Designing a minibinder against an OsmC family protein

Target, an OsmC family protein: MDFYLKENGVRTSFDYGQLNISGDEAFGFRPYQLMVASIAGCSIGVFRKILDKQRIEFEDIKVTADVTRNSEMANRIEKIHLHYAVKGYRLNQDKLLKNLDISRNNCSMVQSVQNSIEVEETLECIELS

Starting binder: SRKKRRLRRLAREFIRRNRGRFSDEDLEDLEDDVEVFLLFDGDDDDELIAFIQDASDNQDLADAFADFVRANQ

A model of the two together, with the target as the first chain:
């Protein structure tokens, strides 16, 4: 991986495309947002794989991330709360909660930060009618 | 991997031998939970037993599966 300094930020290129990184949102994605996005994206992806393996159907999954930072320690991320809202028909909340725990224990990004960032996960079912 | 294939075969053998003892739905849920364990590169017999005992809604089934796995170690 190569990262290049640009006038207003940093650029890298992955197979999918270019990524612009900047503390100024006019010129790229902020570093902390990329960190949260990496953790949330990994968590959702692992959760989806579990549901697919168990043949659990759903209409939609939305996850909200609430981020706590410490201004006394260089604004480091202290806590990320991921709240899952799973929409579907006849959802089994107890099964989905077990799957959320399995997902967290098998998410490489959550495991990579568990000694530095508290990652909390919660889930609600939204029954469609 | 060879260990994953062994565990998958073991689970399928248990399911085959226990049709009629447990509902088809419970046996299907067991097979699905085994596949979740294997999805994350699980390959240890005792870890599989613990995983199924925690994941299952049917403790009689989970205990019967544990006994079967232990008998085939």
């Amino acid at each position: 991986m190569d990262f290049y300094l640009k006038e207003n930020g940093v650029r890298t290129s992955f197979d999918y495309g270019q990524l612009n990184i900047s503390g100024d949102e006019a010129f790229g994605f902020r570093p902390y947002q990329l960190m949260v996005a990496s953790i949330a994206g990994c968590s959702i992806g692992v959760f989806r794989k579990i549901l697919d393996k168990q043949r659990i159907e759903f209409e939609d999954i939305k996850v909200t991330a609430d981020v706590t930072r410490n201004s006394e320690m260089a604004n480091r991320i202290e806590k990320i709360h991921l709240h899952y809202a799973v929409k579907g028909y006849r959802l089994n909340q107890d099964k989905l909660l077990k799957n959320l725990d399995i997902s967290r224990n098998n998410c490489s990004m959550v495991q990579s930060v568990q000694n530095s960032i508290e990652v909390e996960e919660t889930l609600e079912c939204i029954e469609l009618s | 991997s060879r260990k994953k294939r062994r565990l998958r075969r073991l689970a399928r053998e248990f399911i085959r031998r226990n049709r009629g003892r447990f509902s088809d739905e419970d046996l299907e849920d067991l097979e699905d939970d085994v596949e979740v364990f294997l999805l994350f590169d699980g390959d240890d017999d005792d870890e599989l037993i613990a995983f199924i005992q925690d994941a299952s809604d049917n403790q009689d089934l989970a205990d019967a599966f544990a006994d079967f796995v232990r008998a085939n170690q």

All structures, and all judgements of whether binding rises, falls or holds, are computed rather than measured.

Problem: Classify the predicted effect of the binder replacements Glu28Met + Leu39Asn + Phe51Trp on binding as increased, decreased or unchanged.

Solution: Greatly decreased. In the starting binder, Glu28 forms a salt bridge with target Arg55, Leu39 lies against target Lys49 and Lys53, and Phe51 meets target Ile102. The variant cannot be placed reliably, so lost charge pairing and disturbed packing are only possible causes. The starting binder remains the current lead, the design on which each new step builds.

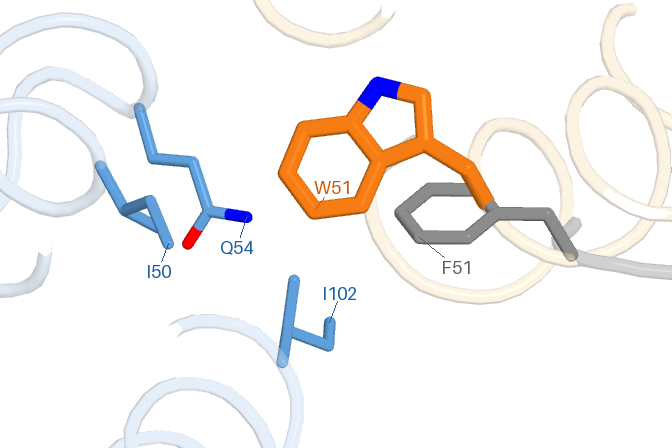
Phe51Trp near target Ile50, Gln54 and Ile102, with the old side chain gray, the new one orange and target residues blue. Each close-up shows one of several predicted models, with close polar atoms joined by dashes; some don't hold up in repeat predictions, and the text doesn't count them.

Problem: Summarise the predicted binding consequence of Glu28Asp + Glu35Lys + Ala55Ile.

Solution: Reduced binding, so the current lead stays. The acid paired with target Arg55 gets shorter, a positive charge appears near target Lys53, and a branched side chain replaces an alanine that grazes target Lys95 and Lys98. Without a trustworthy model of the complex, the cause remains open.

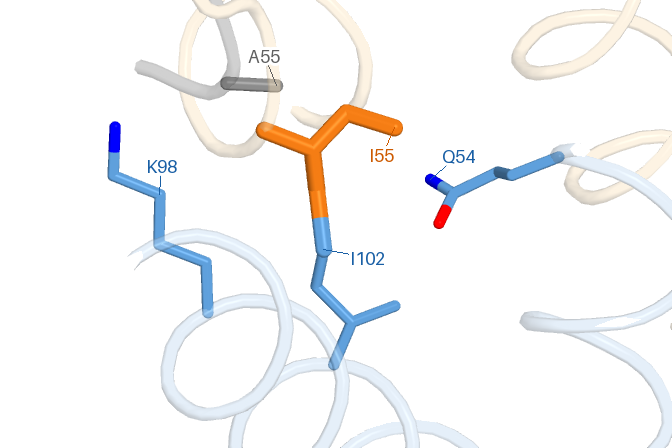
Ala55Ile with target Gln54, Lys98 and Ile102.

Problem: Is Asp32Val + Ser56Val + Asp57Glu expected to bind better than the current lead?

Solution: No, it ranks lower and is dropped. Binder Asp32 and Asp57 form salt bridges with target Arg55 and Lys98, respectively. The new contacts are uncertain, but valine cannot keep the first bridge, and the longer glutamate may shift the second.

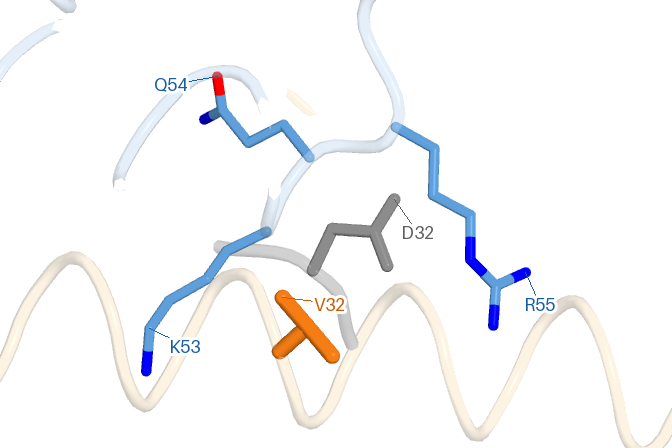
Asp32Val with target Lys53, Gln54 and Arg55.

Problem: Does Glu28Lys + Phe40Tyr + Asp54Glu increase, decrease or preserve modelled binding?

Solution: It decreases it sharply and is discarded. Binder Phe40, on helix 2, sits among target Val46, Ile50, Ile102 and Asn106, a mostly nonpolar patch where burying a hydroxyl could be costly. Lysine at binder position 28 could also repel target Arg55. No dependable pose emerges to support either idea.

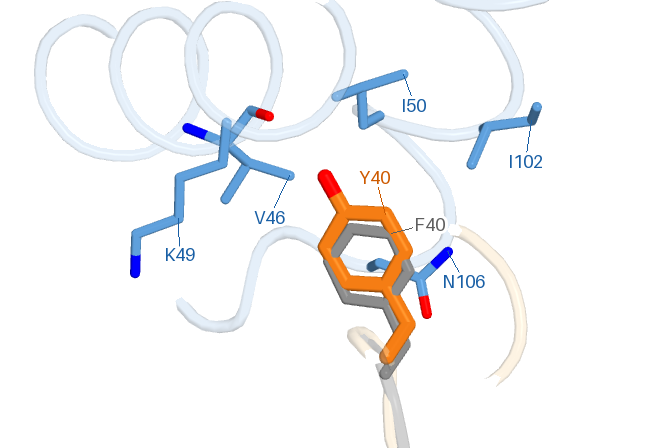
Phe40Tyr overlaid on the earlier pose, with target Val46, Ile50, Ile102 and Asn106.

Problem: What does Glu28Trp + Val36Leu + Phe40Tyr mean for computed binding?

Solution: Much reduced binding, leaving the current lead in place. Binder Val36 nestles against target Ile50 and Gln54, and target Ile50 also touches binder Phe40. Enlarging both binder residues may crowd this patch, while tryptophan gives up the bridge to target Arg55. The variant's placement is unresolved.

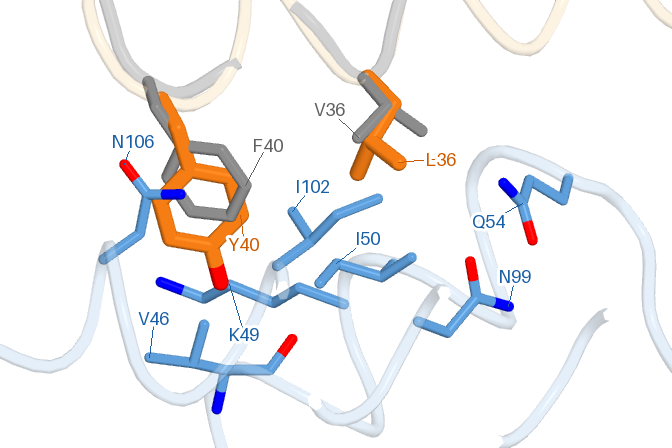
Val36Leu + Phe40Tyr overlaid on the earlier pose, with target Val46, Ile50, Gln54 and Ile102.

Problem: Is Phe40Tyr + Phe51Trp + Ser56Asn a predicted improvement over the current lead?

Solution: No, it is a large setback and is not kept. Both binder phenylalanines rest on target Ile102, whereas binder Ser56 only brushes target Lys98. Two larger rings bearing polar groups may fit poorly around one isoleucine, though the variant gives no reliable complex to inspect.

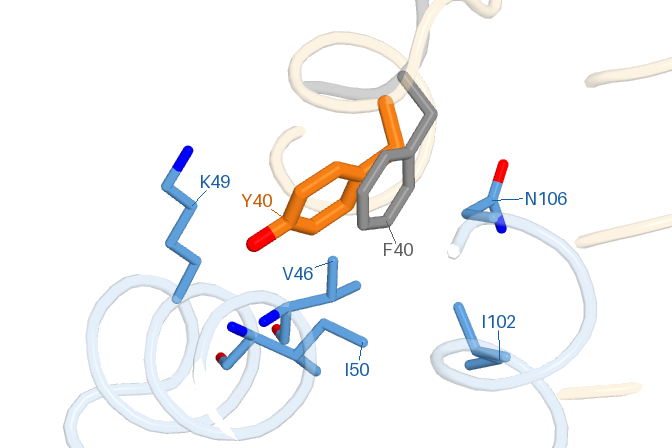
Phe40Tyr superposed on the earlier pose, near target Val46, Ile50 and Ile102.

Problem: Classify the expected effect of Glu28Phe + Phe40Met + Phe51Leu on binding.

Solution: Greatly decreased, with no convincing pose, and the current lead holds. Methionine and leucine are hydrophobic but lack the flat rings that meet target Ile102, so shape may matter as well as greasiness. Losing the acid opposite target Arg55 clouds that inference.

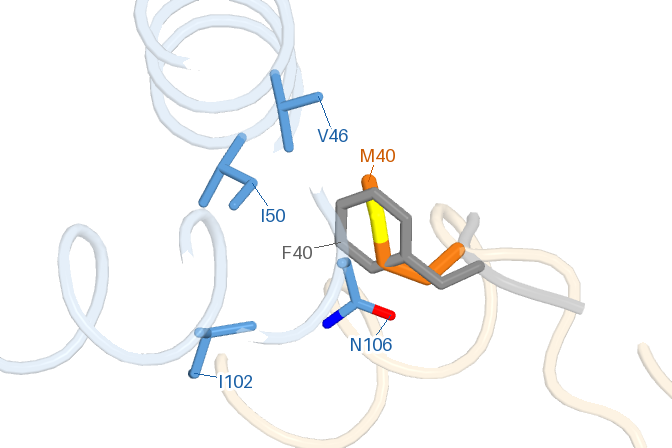
Phe40Met with target Val46, Ile50, Ile102 and Asn106.

Problem: Summarise how Glu28Phe + Phe40Leu + Asp54Glu affects predicted binding.

Solution: Reduced binding, so it is set aside. Binder Phe51 is intact this time, but leucine may cover less of the patch around target Val46 and Ile50 than phenylalanine does. The charge pairing with target Arg55 is again removed, and the new geometry is uncertain.

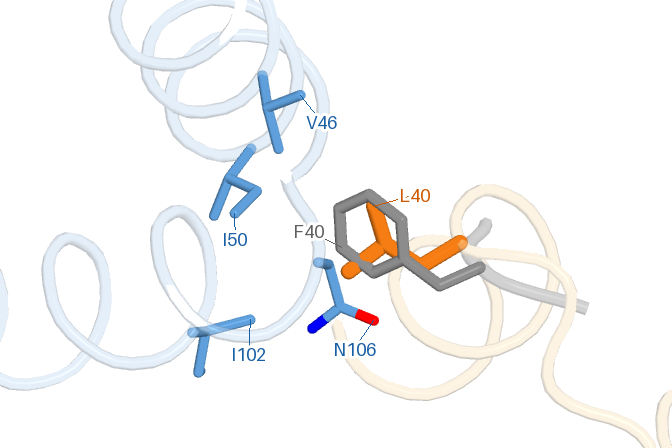
Phe40Leu among target Val46, Ile50, Ile102 and Asn106.

Problem: Does Glu28Gln + Ala55Leu + Ser56Leu improve on the current lead's modelled binding?

Solution: Yes, by a wide margin, and it becomes the current lead. Where alanine hardly reaches the target, binder Leu55 on helix 3 packs against target Lys95, Lys98 and Ile102 and makes a backbone hydrogen bond to that Lys95. Lysine's long carbon stem offers a good surface for a nonpolar side chain.

Binder Gln28 only skims target Arg55, and binder Leu56 only skims target Lys95. The salt bridges from binder positions 28 and 57 both disappear, so neither is essential here. The added packing plausibly outweighs them, although this step isolates no single replacement.

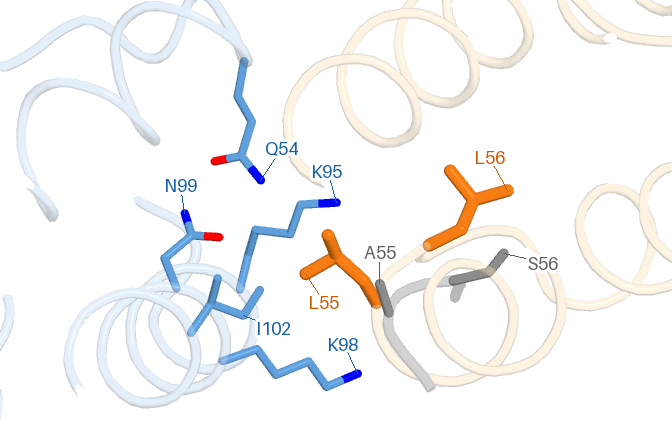
Ala55Leu + Ser56Leu with target Lys95, Lys98 and Ile102.

Problem: Is computed binding increased, decreased or unchanged by Glu13Asp + Leu39Glu + Gln59Arg?

Solution: Strongly decreased, and the variant is dropped. Of these binder residues, only Leu39 steadily touches the target, at Lys49 and Lys53. An acid might seem a natural partner, but those lysines may be better served by packing along their stems. No credible pose settles the matter.

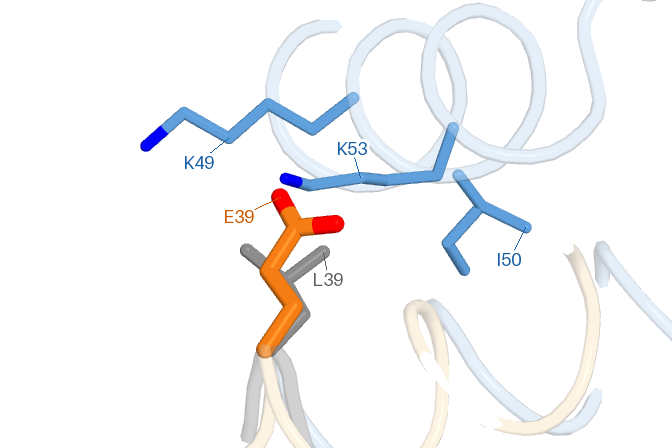
Leu39Glu overlaid on the earlier pose, with target Lys49, Ile50 and Lys53.

Problem: Give the expected binding consequence of Asp32Glu + Leu39Ile + Phe40Met.

Solution: Much reduced binding, so nothing carries forward. Each replacement keeps its charge or hydrophobicity but changes shape: a longer acid at target Arg55, different branching at target Lys49 and Lys53, and no ring at target Ile50. This suggests a close fit, though the new contacts are unknown.

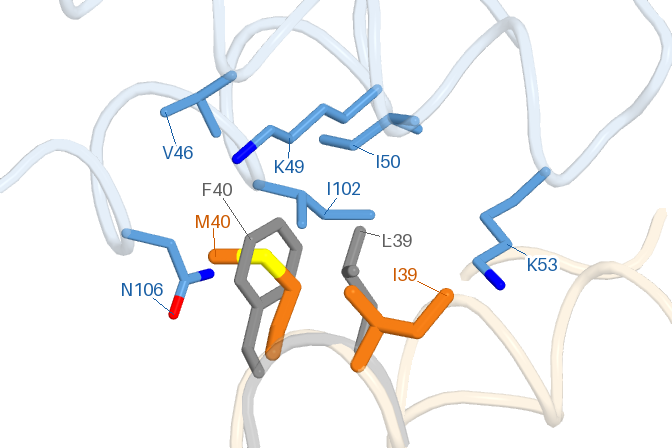
Leu39Ile + Phe40Met overlaid on the earlier pose, with target Lys49, Ile50, Lys53 and Ile102.

Problem: Is Val36Arg + Leu39Glu + Phe51Pro predicted to outperform the current lead?

Solution: No, it falls far behind and has no clear docking position. Charges replace the nonpolar side chains lying on target Ile50, Gln54, Lys49 and Lys53. Proline removes the ring that meets target Ile102 and, lacking a backbone amide hydrogen, may distort binder helix 3.

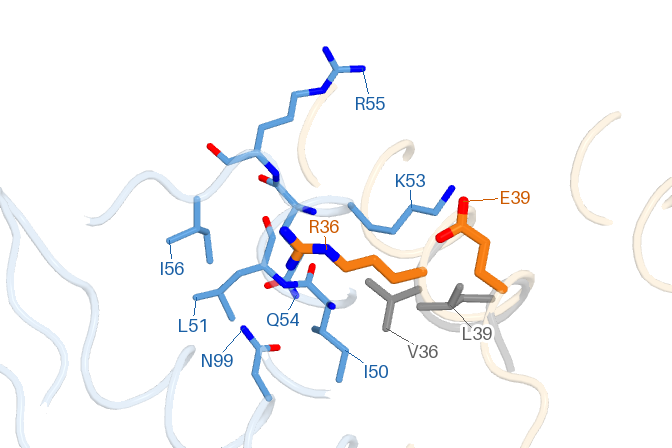
Val36Arg + Leu39Glu overlaid on the earlier pose, with target Ile50, Lys53, Gln54 and Arg55.

Problem: Classify the modelled effect of Phe40Tyr + Leu55Val + Leu56Val on binding.

Solution: Greatly decreased, and the current lead stands. Tyrosine again brings a hydroxyl to the nonpolar patch, while valine at binder position 55 may be too short to span target Lys95, Lys98 and Ile102. Both are inferences, since the complex is poorly defined.

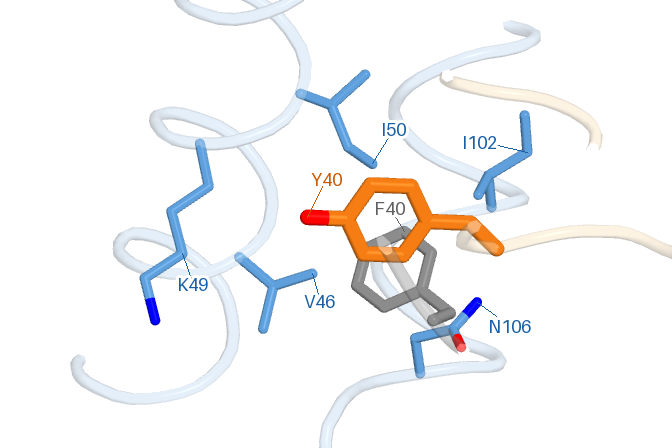
Phe40Tyr with target Val46, Ile50, Ile102 and Asn106.

Problem: Summarise what Ile15Val + Leu55Ile + Asn72Gln does to predicted binding.

Solution: Reduced binding, so it is not adopted. Binder Ile55 keeps the backbone hydrogen bond to target Lys95 and the contact with target Ile102, but loses leucine's packing on target Lys95 and Lys98. Binder positions 15 and 72 make no steady target contact before or after, so isoleucine's branching close to the backbone is the likeliest cause.

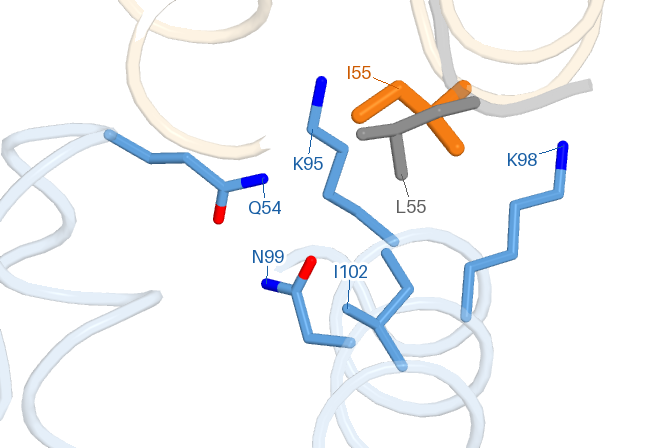
Leu55Ile with target Lys95, Lys98 and Ile102.

Problem: Is Val36Ile + Leu56Ser + Asp57Ala an improvement in computed binding?

Solution: No, it is far worse and is discarded. Binder Ile36 keeps target Ile50 and Gln54 and adds target Lys53, but the loop replacements give up light contacts with target Asn92 and Lys95. Elsewhere, binder Asp33 loses its hydrogen bond to target Gln54 and its salt bridge to target Lys95, and binder Asp54 loses its backbone hydrogen bond to target Lys98. Extra packing apparently cannot repay those polar links.

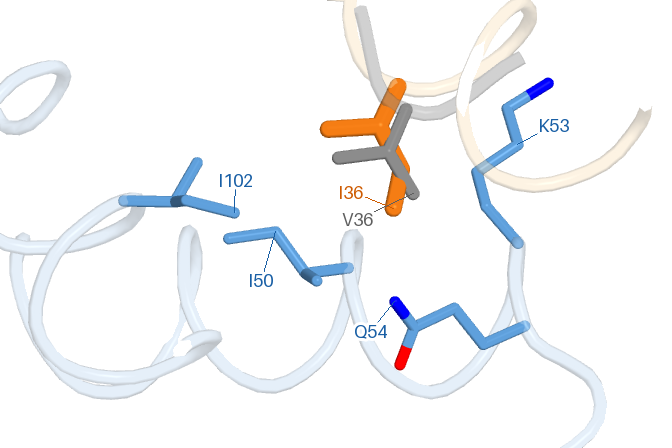
Val36Ile with target Ile50, Lys53 and Gln54.

Problem: Does Glu35Asp + Phe40Tyr + Asp54Gly raise, lower or preserve expected binding?

Solution: It lowers it greatly, and the current lead stays. Besides the tyrosine at the nonpolar patch, flexible glycine may loosen helix 3 where binder Asp54 bonds to target Lys98. Binder Glu35 has little contact to lose, merely grazing target Lys53. The variant's arrangement is too uncertain to say more.

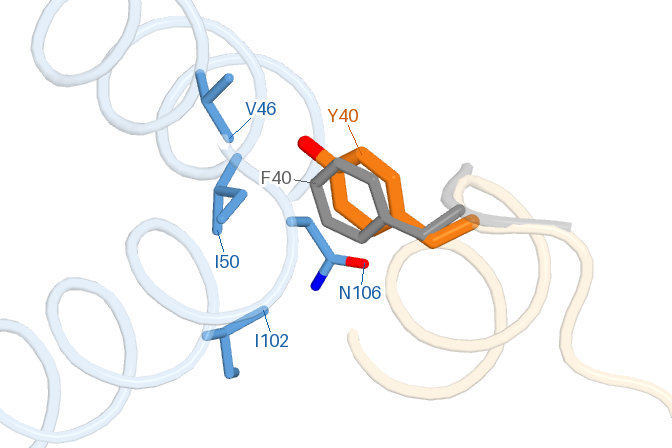
Phe40Tyr beside target Val46, Ile50, Ile102 and Asn106.

Problem: Summarise the modelled binding consequence of Ile15Ala + Asp29Ala + Phe68Tyr.

Solution: Enhanced binding, and all three replacements join the current lead. None of these binder positions steadily touches the target before or after, so the contacts do not explain the gain. An indirect effect on the binder's helices is possible.

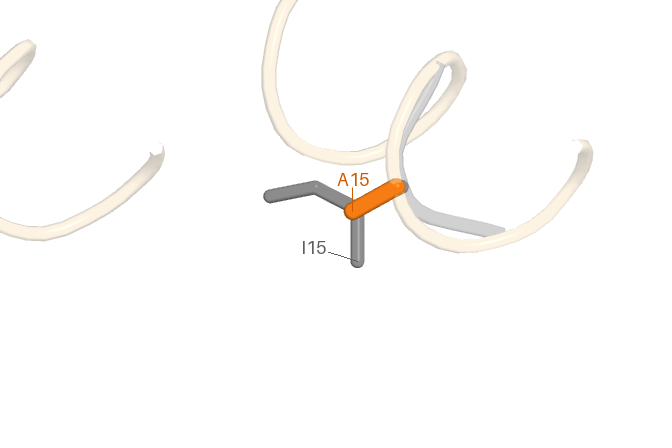
Ile15Ala, with no target residue near enough to draw.

Problem: Is Gln28Arg + Leu55Met + Leu56Glu expected to bind better than the current lead?

Solution: No, much worse, so it is dropped. Binder Arg28 lies against target Arg55 as glutamine does, but brings like charges together. Binder Met55 retains leucine's packing partners yet loses the backbone hydrogen bond to target Lys95, and binder Glu56 loses the light touch on that lysine. Repulsion and the missing bond may both contribute.

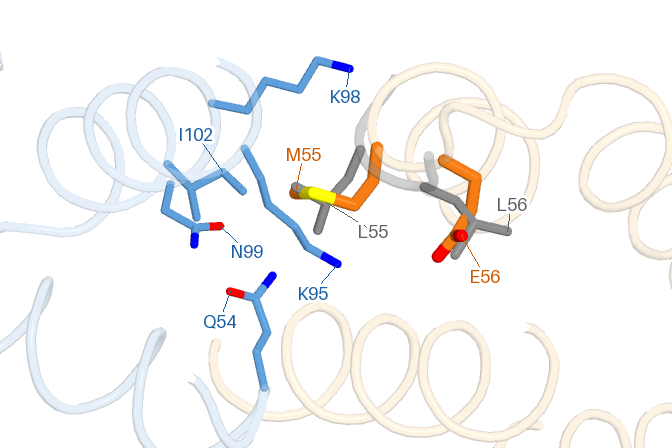
Leu55Met + Leu56Glu with target Lys95, Lys98 and Ile102.

Problem: Classify the predicted effect of Gln28Arg + Phe51Thr + Asp54Asn on binding.

Solution: Decreased, and the current lead is retained. Arginine again puts a positive charge near target Arg55, and the small threonine loses phenylalanine's contact with target Ile102. These changes seem to prevail even though binder Asn54 keeps the backbone hydrogen bond to target Lys98 and binder Leu39 gains contact with target Ile50.

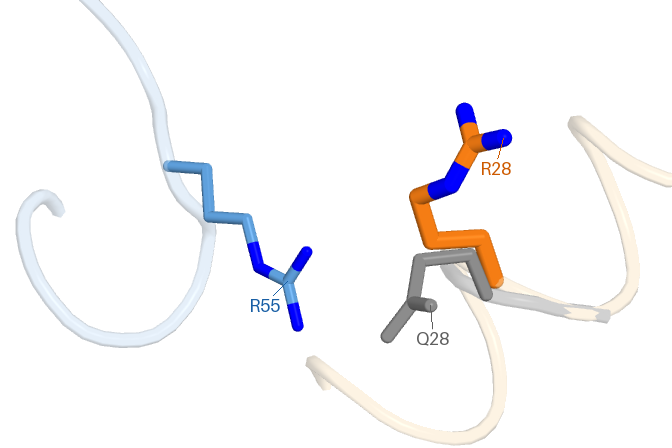
Gln28Arg with target Arg55.

The best design overall carries Ile15Ala + Glu28Gln + Asp29Ala + Ala55Leu + Ser56Leu + Phe68Tyr. It ranks far above the starting binder in the predictions, and its interface is modelled with confidence.

Final binder: SRKKRRLRRLAREFARRNRGRFSDEDLQALEDDVEVFLLFDGDDDDELIAFIQDLLDNQDLADAFADYVRANQ

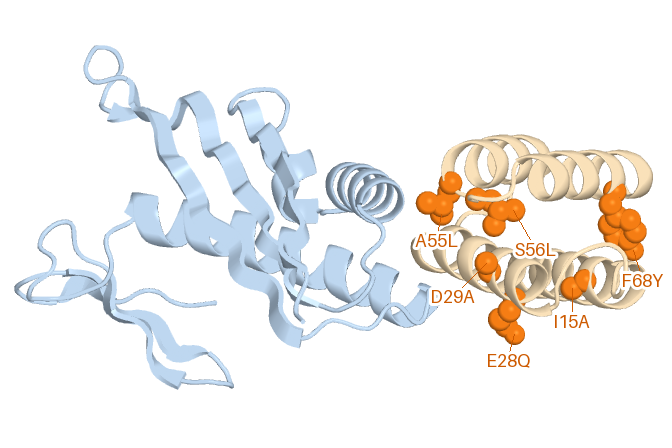
The final complex, with the target pale blue, the binder pale orange and side chains that differ from the start as orange spheres.

For this target, the predictions favor a closely fitted nonpolar face on binder helices 2 and 3. Binder Phe40 covers target Val46, Ile50, Ile102 and Asn106, and binder Phe51 adds another ring at Ile102. Compact binder Val36 meets target Ile50 and Gln54. Leucines suit the lysine-rich surfaces, with binder Leu39 on target Lys49 and Lys53, and binder Leu55 on target Lys95, Lys98 and Ile102.

Around that face, they favor short acids: binder Asp32 for target Arg55, and binder Asp33 for target Gln54 and Lys95. Backbone hydrogen bonds link binder positions 54 and 55 to target Lys98 and Lys95, binder Asp57 hydrogen bonds to target Asn92, and neutral glutamine suffices at binder position 28.

They disfavor binders with a positive charge at 28, a larger residue at 36, a polar one at 39, any tested replacement for either phenylalanine at 40 and 51, or valine, isoleucine or methionine in place of Leu55. Because the replacements come in groups, these are trends across variants rather than individually established effects.